# Minibinder variants against a DUF6968 domain-containing protein from Undibacterium

Target sequence: MQAVIASSSWNAIAKDGDTFSMQLEIGLPYQVQGAEFEEWACPVSLTPLFGRLADIHGSDAVQALALAMGLARNLLQQFLQDGGRLLADDGSELTIDAILPCVADH

Starting design, 81 residues: NNKMSKSQYLQLKYALAVMLEAGLSPSRILYILQKSFPEEPAREAIKQMVEAYKEIEDLPEEEARERFKEIAERIIEENRQ

Here is the predicted structure of the unmutated complex.
């Protein structure tokens, strides 16, 4: 992915016990050329679980970014629900909120 | 093959979910999905959603939104491998 603006990685353990390094990359939101109205898209990848995800569109850069991060968060949550685990470097287990916190949620 | 891979299915399913949770209107969701998933077979699934929404868009807003959610989720499930 070109123009990565943020990146995180974790040790991951799949349901079957397979271990791997998982990386989330967020790319720079870009304005879609030739669109009738202002339109942005945000690249995001979740490797190796999915690779490059769909560039999620929005009406501005913030919306595109937020929706793309929401997609990534939901895919990670599905991995955990399937019995997967994510670990920090010290071996402690991570939750989805430790990785992609939603501070508005009480 | 006219059915979505597991990867395409999960991405479309959860893109729809985040847009519904964000409170976007059905017409706005469909526009974004069409742009975000331009390749087959996801493109055809989204086209089916657009066609189905035309038949319910005149219902009261709350009812149309709930019917849209139900229809869109069903179409996604019907188009998975």
């Amino acid at each position: 992915m070109q123009a990565v603006i943020a990146s995180s990685s974790w040790n991951a353990i799949a349901k079957d016990g397979d271990t791997f390094s998982m990386q989330l990359e967020i790319g720079l939101p870009y304005q879609v050329q030739g669109a009738e109205f202002e339109e942005w898209a945000c690249p995001v990848s979740l490797t190796p679980l999915f690779g490059r995800l769909a560039d999620i569109h929005g009406s501005d850069a913030v919306q595109a970014l937020a929706l793309a991060m929401g997609l990534a968060r939901n895919l990670l949550q599905q991995f955990l629900q399937d019995g997967g685990r994510l670990l920090a470097d010290d071996g402690s287990e991570l939750t989805i909120d430790a990785i992609l916190p939603c501070v508005a949620d009480h | 093959n006219n059915k979505m891979s597991k990867s395409q299915y999960l991405q479309l399913k959860y893109a729809l979910a985040v847009m519904l949770e964000a409170g976007l209107s059905p017409s706005r969701i469909l526009y974004i999905l069409q742009k975000s998933f331009p390749e087959e077979p996801a493109r055809e699934a989204i086209k089916q959603m657009v066609e189905a929404y035309k038949e319910i868009e005149d219902l009261p807003e709350e009812e149309a939104r709930e019917r849209f959610k139900e229809i869109a989720e069903r179409i996604i499930e019907e188009n998975r491998q």

The site on this DUF6968 protein combined a helical face (Q63, L67, G70, L71, N74, L75, Q78) with strand and loop residues, including F50, L53, A54, I56, H57 and E39. Nothing was tested at the bench: all structures and outcomes were computed.

Binder helix 1 rested L10 on target F50, Q11 on L53, Y14 on N74 and Q78, and V18 on L67 and G70. From helix 2, R28 hydrogen-bonded to target Q63 and Y31 to E39, while I32, K35 and S36 lay along target I56 and H57. Binder F37 followed in a loop. Each variant was built on the incumbent, the best design so far, and compared with it.

## Around target L53 and A54

Q11Y, in helix 1, was predicted to impair binding severely. The glutamine had lain against target L53 and hydrogen-bonded to the backbone of A54. With tyrosine the complex could not be modelled reliably, so the cause stayed uncertain, though the rigid ring may have been too large.

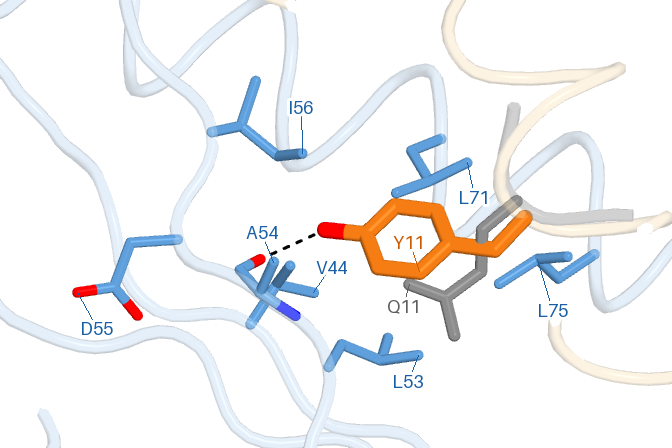
Q11Y near target L53, A54 and L71, with the old side chain gray, the new one orange and target residues blue. Each close-up shows one of several predicted models, with close polar atoms joined by dashes; the text goes by what most predictions agree on, which may be fewer bonds.

F37I ranked far worse. The loop phenylalanine had covered target A54 and I56, and its replacement left no dependable placement for the binder. Isoleucine is also hydrophobic, so the flat shape or reach of the ring probably mattered.

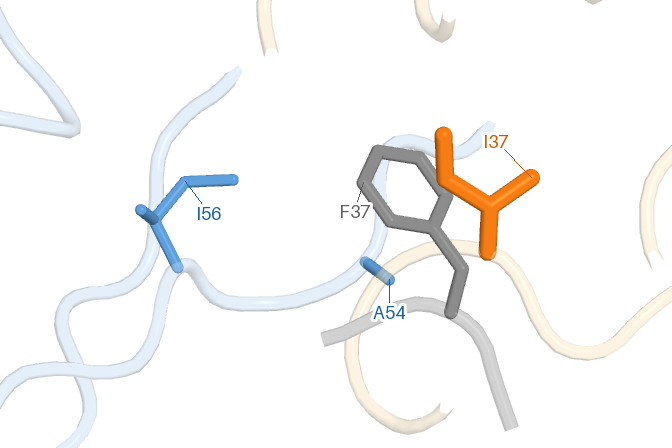
F37I beside target A54 and I56.

Q11I+V18I, both in helix 1, was predicted to weaken binding. I11 gave up the bond to target A54 and nestled among F50, L53 and L75, while I18 added target N74 to the valine's contacts. Elsewhere, hydrogen bonds from the Y14 backbone to target N74 and from R28 to target Q63 disappeared. This variant could not apportion the cost between its changes.

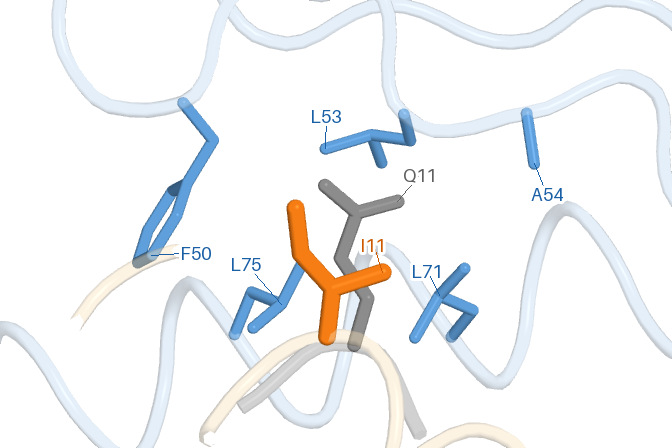
Q11I among target F50, L53, A54, L71 and L75.

With A15R, the design was predicted to bind much worse. The helix 1 alanine had only grazed target L71. Arginine pressed against it and hydrogen-bonded to the target's A54 backbone, while binder Q11 lost its own bond there. Placing a charge in hydrophobic surroundings likely cost more than the new contacts repaid.

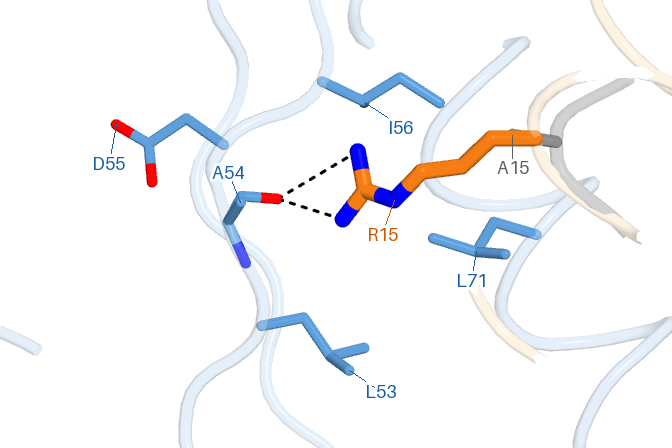
A15R near target A54, I56 and L71.

## The flanks at target Q63 and F50

M19L+L24Y ranked worse. M19, in helix 1, and L24, in the following loop, had made only faint contact with the target. L19 now met target L67, and Y24 lay on L67 and Q63, hydrogen-bonding to the latter. However, binder R28 lost its bond to Q63 and the K35 backbone its bond to target H57, so the gains may merely have displaced existing interactions.

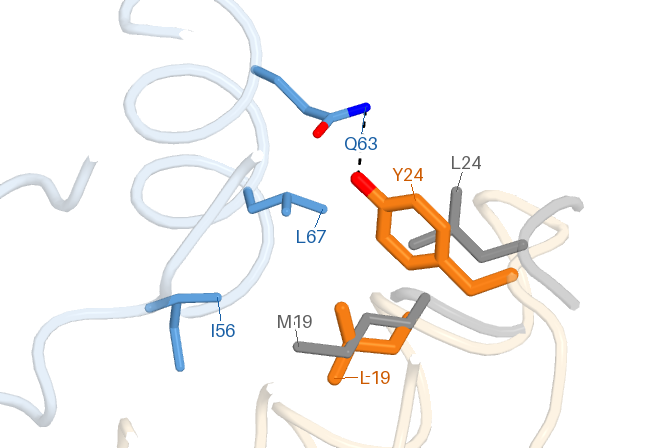
M19L+L24Y near target I56, Q63 and L67.

L24Q+R28Y was predicted to weaken binding greatly. Q24 stayed as remote from the target as the leucine had been. Y28, in helix 2, bonded to target Q63 as arginine had, packed against it and added a hydrogen bond to the backbone of target S59. These contacts did not explain the decline.

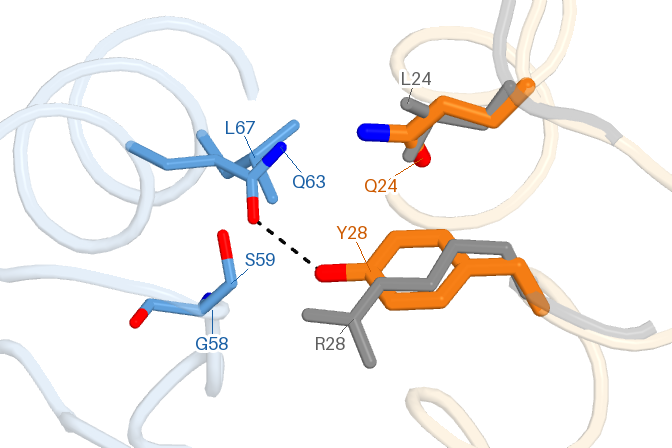
L24Q+R28Y near target S59, Q63 and L67.

S7G ranked far worse too. Both serine and glycine only brushed target F50, although binder R28 lost target Q63 and F37 slipped off target I56. Glycine tends to destabilize helices, so a looser helix 1 was a plausible cause.

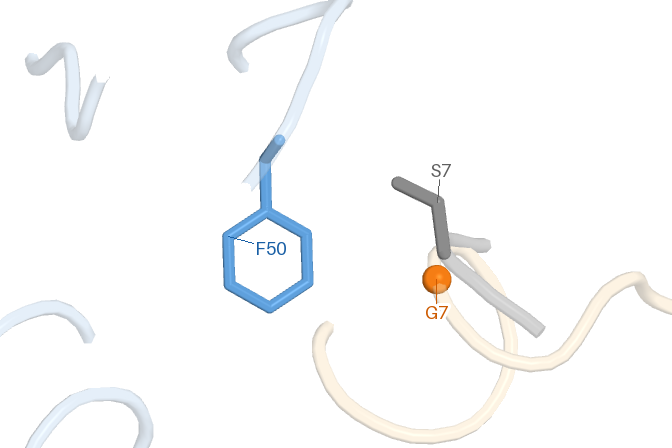
S7G beside target F50.

## Along target E39, I56 and H57

For Y31P+F37Q, the prediction was much weaker binding. No credible complex emerged to replace the one in which Y31 bonded to target E39 and F37 covered target A54 and I56. Proline could have disrupted helix 2, and glutamine would suit that nonpolar patch poorly; either might have sufficed.

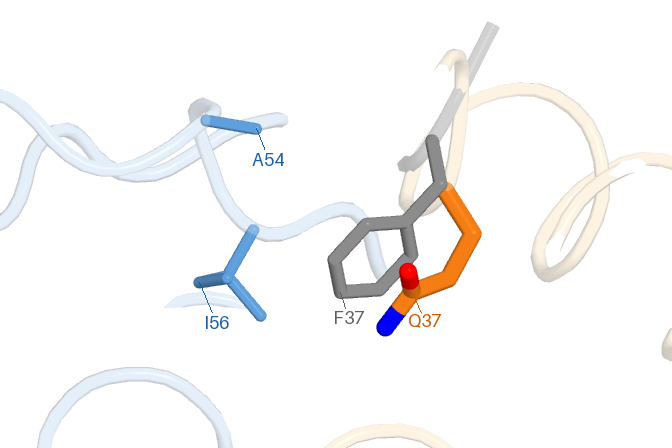
F37Q beside target A54 and I56.

S36I was predicted to impair binding heavily. This helix 2 serine had sat against target I56 and hydrogen-bonded to the backbone of H57, whereas the variant's position on the target was unresolved. Isoleucine lacks the hydroxyl and adds branched bulk, which probably fitted badly so near the target's main chain.

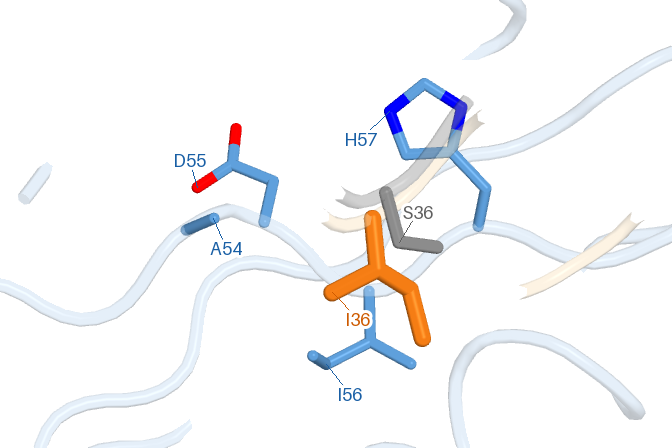
S36I near target D55, I56 and H57.

K35R was predicted to improve binding and became the incumbent. Like lysine, arginine lay against target E39 and H57 and bonded to H57 through its own backbone, but it also formed a salt bridge with E39. Its longer reach and broad guanidinium group likely paired better with the carboxylate. The gain came despite the loss of binder R28's bond to target Q63.

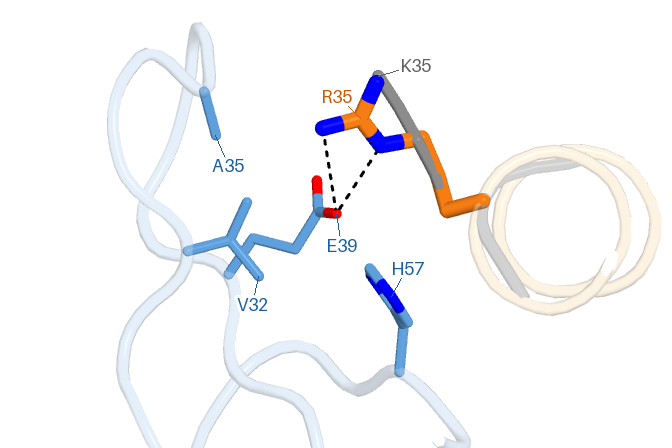
K35R near target V32, A35, E39 and H57.

R35Y, made on this new incumbent, ranked far worse and yielded no trustworthy complex. Tyrosine could not supply the positive charge that had paired with target E39, consistent with that pairing being valuable.

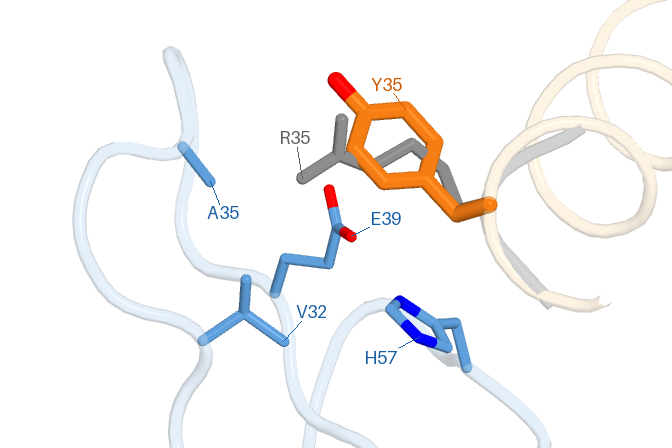
R35Y near target E39 and H57, with the variant laid onto the earlier design's pose.

## Helix 1 against the target's helical face

M19H was predicted to bind much worse. Histidine reached target L67, which methionine had only skimmed, but binder S36 and F37 both came away from target I56. As with leucine earlier, closer contact here accompanied losses elsewhere, perhaps because the flexible methionine was easier to accommodate.

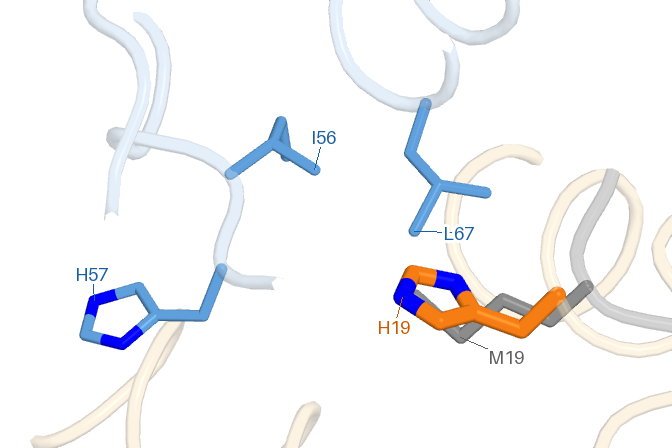
M19H near target I56, H57 and L67.

V18I alone ranked far worse. Valine had touched target L67 and G70; isoleucine kept only G70, and binder F37 lost target I56. Glycine lets a partner helix approach closely, so even one extra carbon may have been too much. This made V18I the likelier burden in the earlier Q11I+V18I pair.

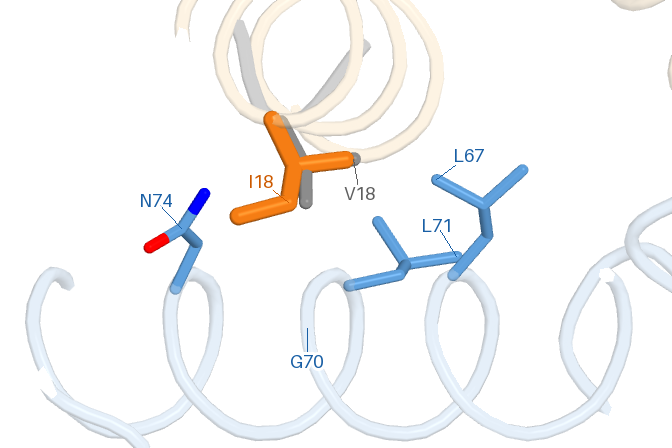
V18I facing target L67, G70, L71 and N74.

Y14Q+A15I was predicted to strengthen binding, and both changes joined K35R in the incumbent. Tyrosine had bonded to target Q78 through its side chain and to N74 through its backbone. Glutamine's side chain bonded to both and lay against N74 and L75. I15 reached target I56, L67 and L71, where alanine had hardly made contact.

Binder R28 regained target Q63, while V18, I32 and F37 lost contact with target L67, H57 and I56, respectively. An amide among amides and a hydrophobic side chain among hydrophobic ones both made chemical sense, but neither change was tried alone.

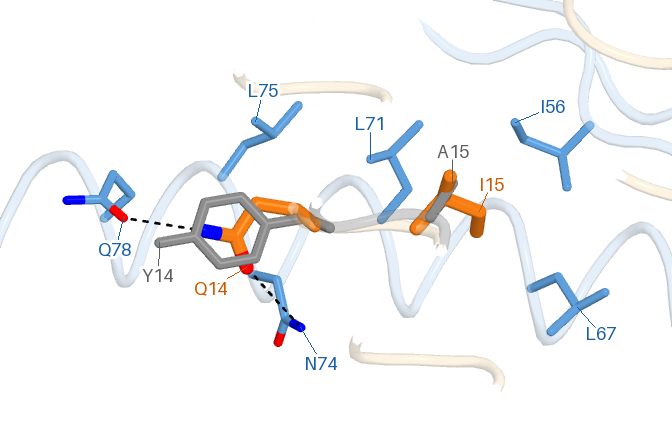
Y14Q+A15I near target I56, L67, L71, N74, L75 and Q78.

Q11I, now on its own, left predicted binding essentially unchanged, and Q11 was kept. Isoleucine exchanged the hydrogen bond to target A54 for packing among F50, L53 and L71, and binder V18 regained target L67. Nonpolar contact apparently offset the lost bond.

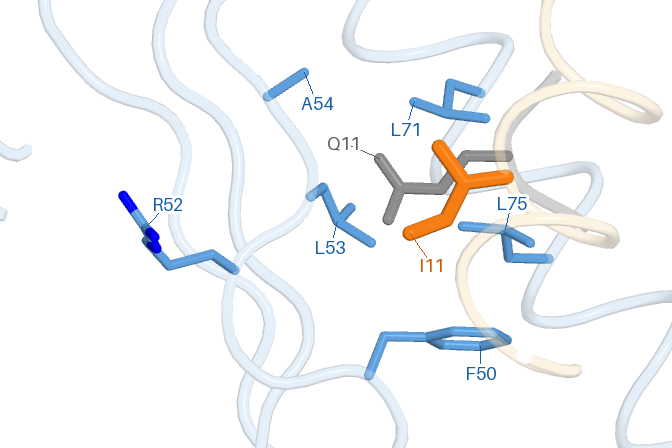
Q11I near target F50, L53, A54 and L71.

K13E+Q14M ranked worse. K13 had been at the fringe of target Q78, and glutamate made no lasting contact. M14 kept the packing on target N74 and L75, with a backbone bond to N74, but its side chain could not reproduce glutamine's bonds to N74 and Q78. That loss was a plausible cause, though the charge reversal could also have contributed.

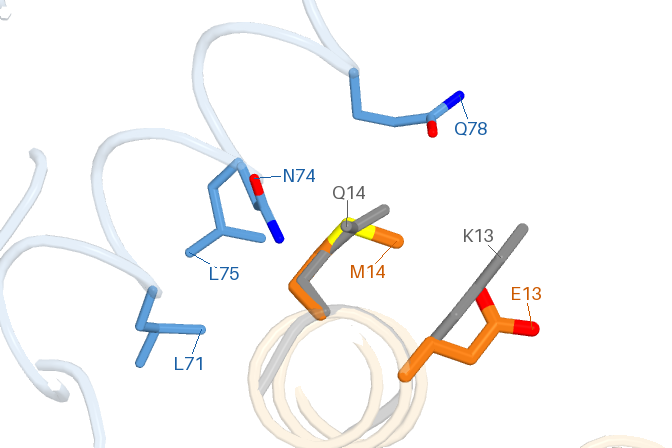
K13E+Q14M near target L71, N74, L75 and Q78.

Q14K+R35N was predicted to weaken binding sharply, with no reliable binding geometry. It removed both the amide that bonded to target N74 and Q78 and the charge that paired with target E39, so the two effects could not be separated.

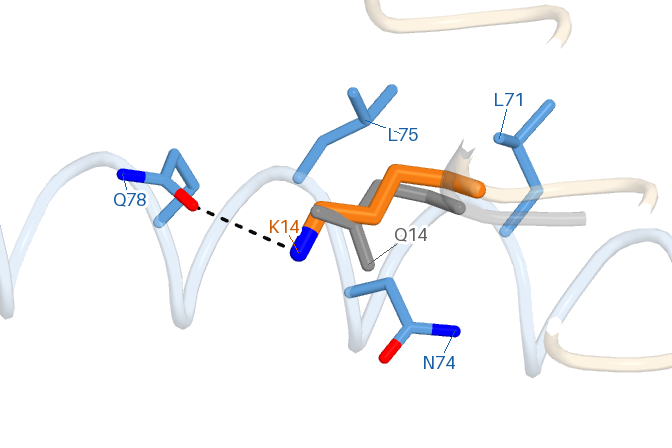
Q14K near target L71, N74, L75 and Q78.

S7L+Q14S ranked far worse. Leucine rested on target F50, as S7 did in this incumbent. S14 retained its bond to target N74 and its packing on N74 and L75, but no longer bonded to Q78. Serine was probably too short to span both amides, although an effect of L7 could not be excluded.

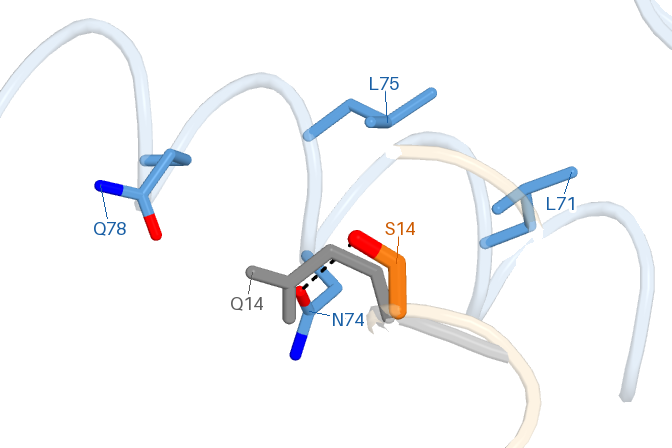
Q14S near target L71, N74, L75 and Q78.

## The whole interface

The best design overall carried Y14Q+A15I+K35R. It ranked far better than the starting design, and its interface was predicted with confidence.

Final sequence: NNKMSKSQYLQLKQILAVMLEAGLSPSRILYILQRSFPEEPAREAIKQMVEAYKEIEDLPEEEARERFKEIAERIIEENRQ

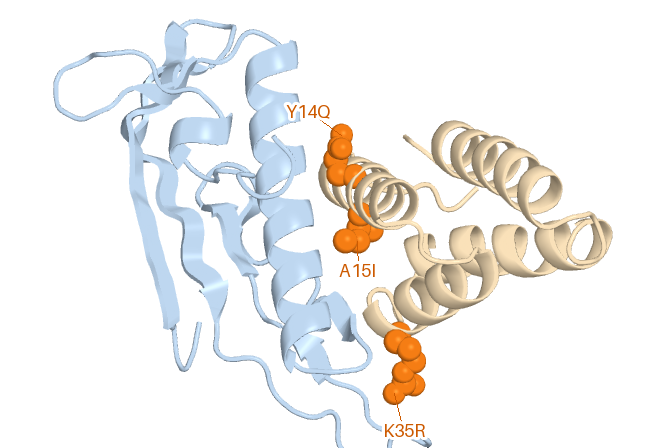
The final complex, with the target pale blue, the binder pale orange and side chains that differ from the start as orange spheres.

## What this target wants from a binder

On helix 1, the predictions favored glutamine at 14, bridging target N74 and Q78, together with isoleucine at 15, filling the hydrophobic patch of target I56, L67 and L71. They preferred a compact valine at 18, opposite target G70. Position 11 accepted glutamine or isoleucine beside target L53, and L10 covered target F50.

On helix 2, they favored arginine at 35 for a salt bridge with target E39, alongside Y31, and a small hydrogen-bonding serine at 36 against the target's H57 backbone. The adjoining loop fared best with phenylalanine at 37, over target A54.

The predictions argued against tyrosine at 11, arginine at 15, glycine at 7, histidine at 19, extra bulk at 18 or 36, and giving up the charge at 35. Added contacts around positions 19, 24 and 28 brought no benefit in the variants tried. The favored changes matched side-chain size and polarity to the target surface while preserving the hydrogen bonds to target H57.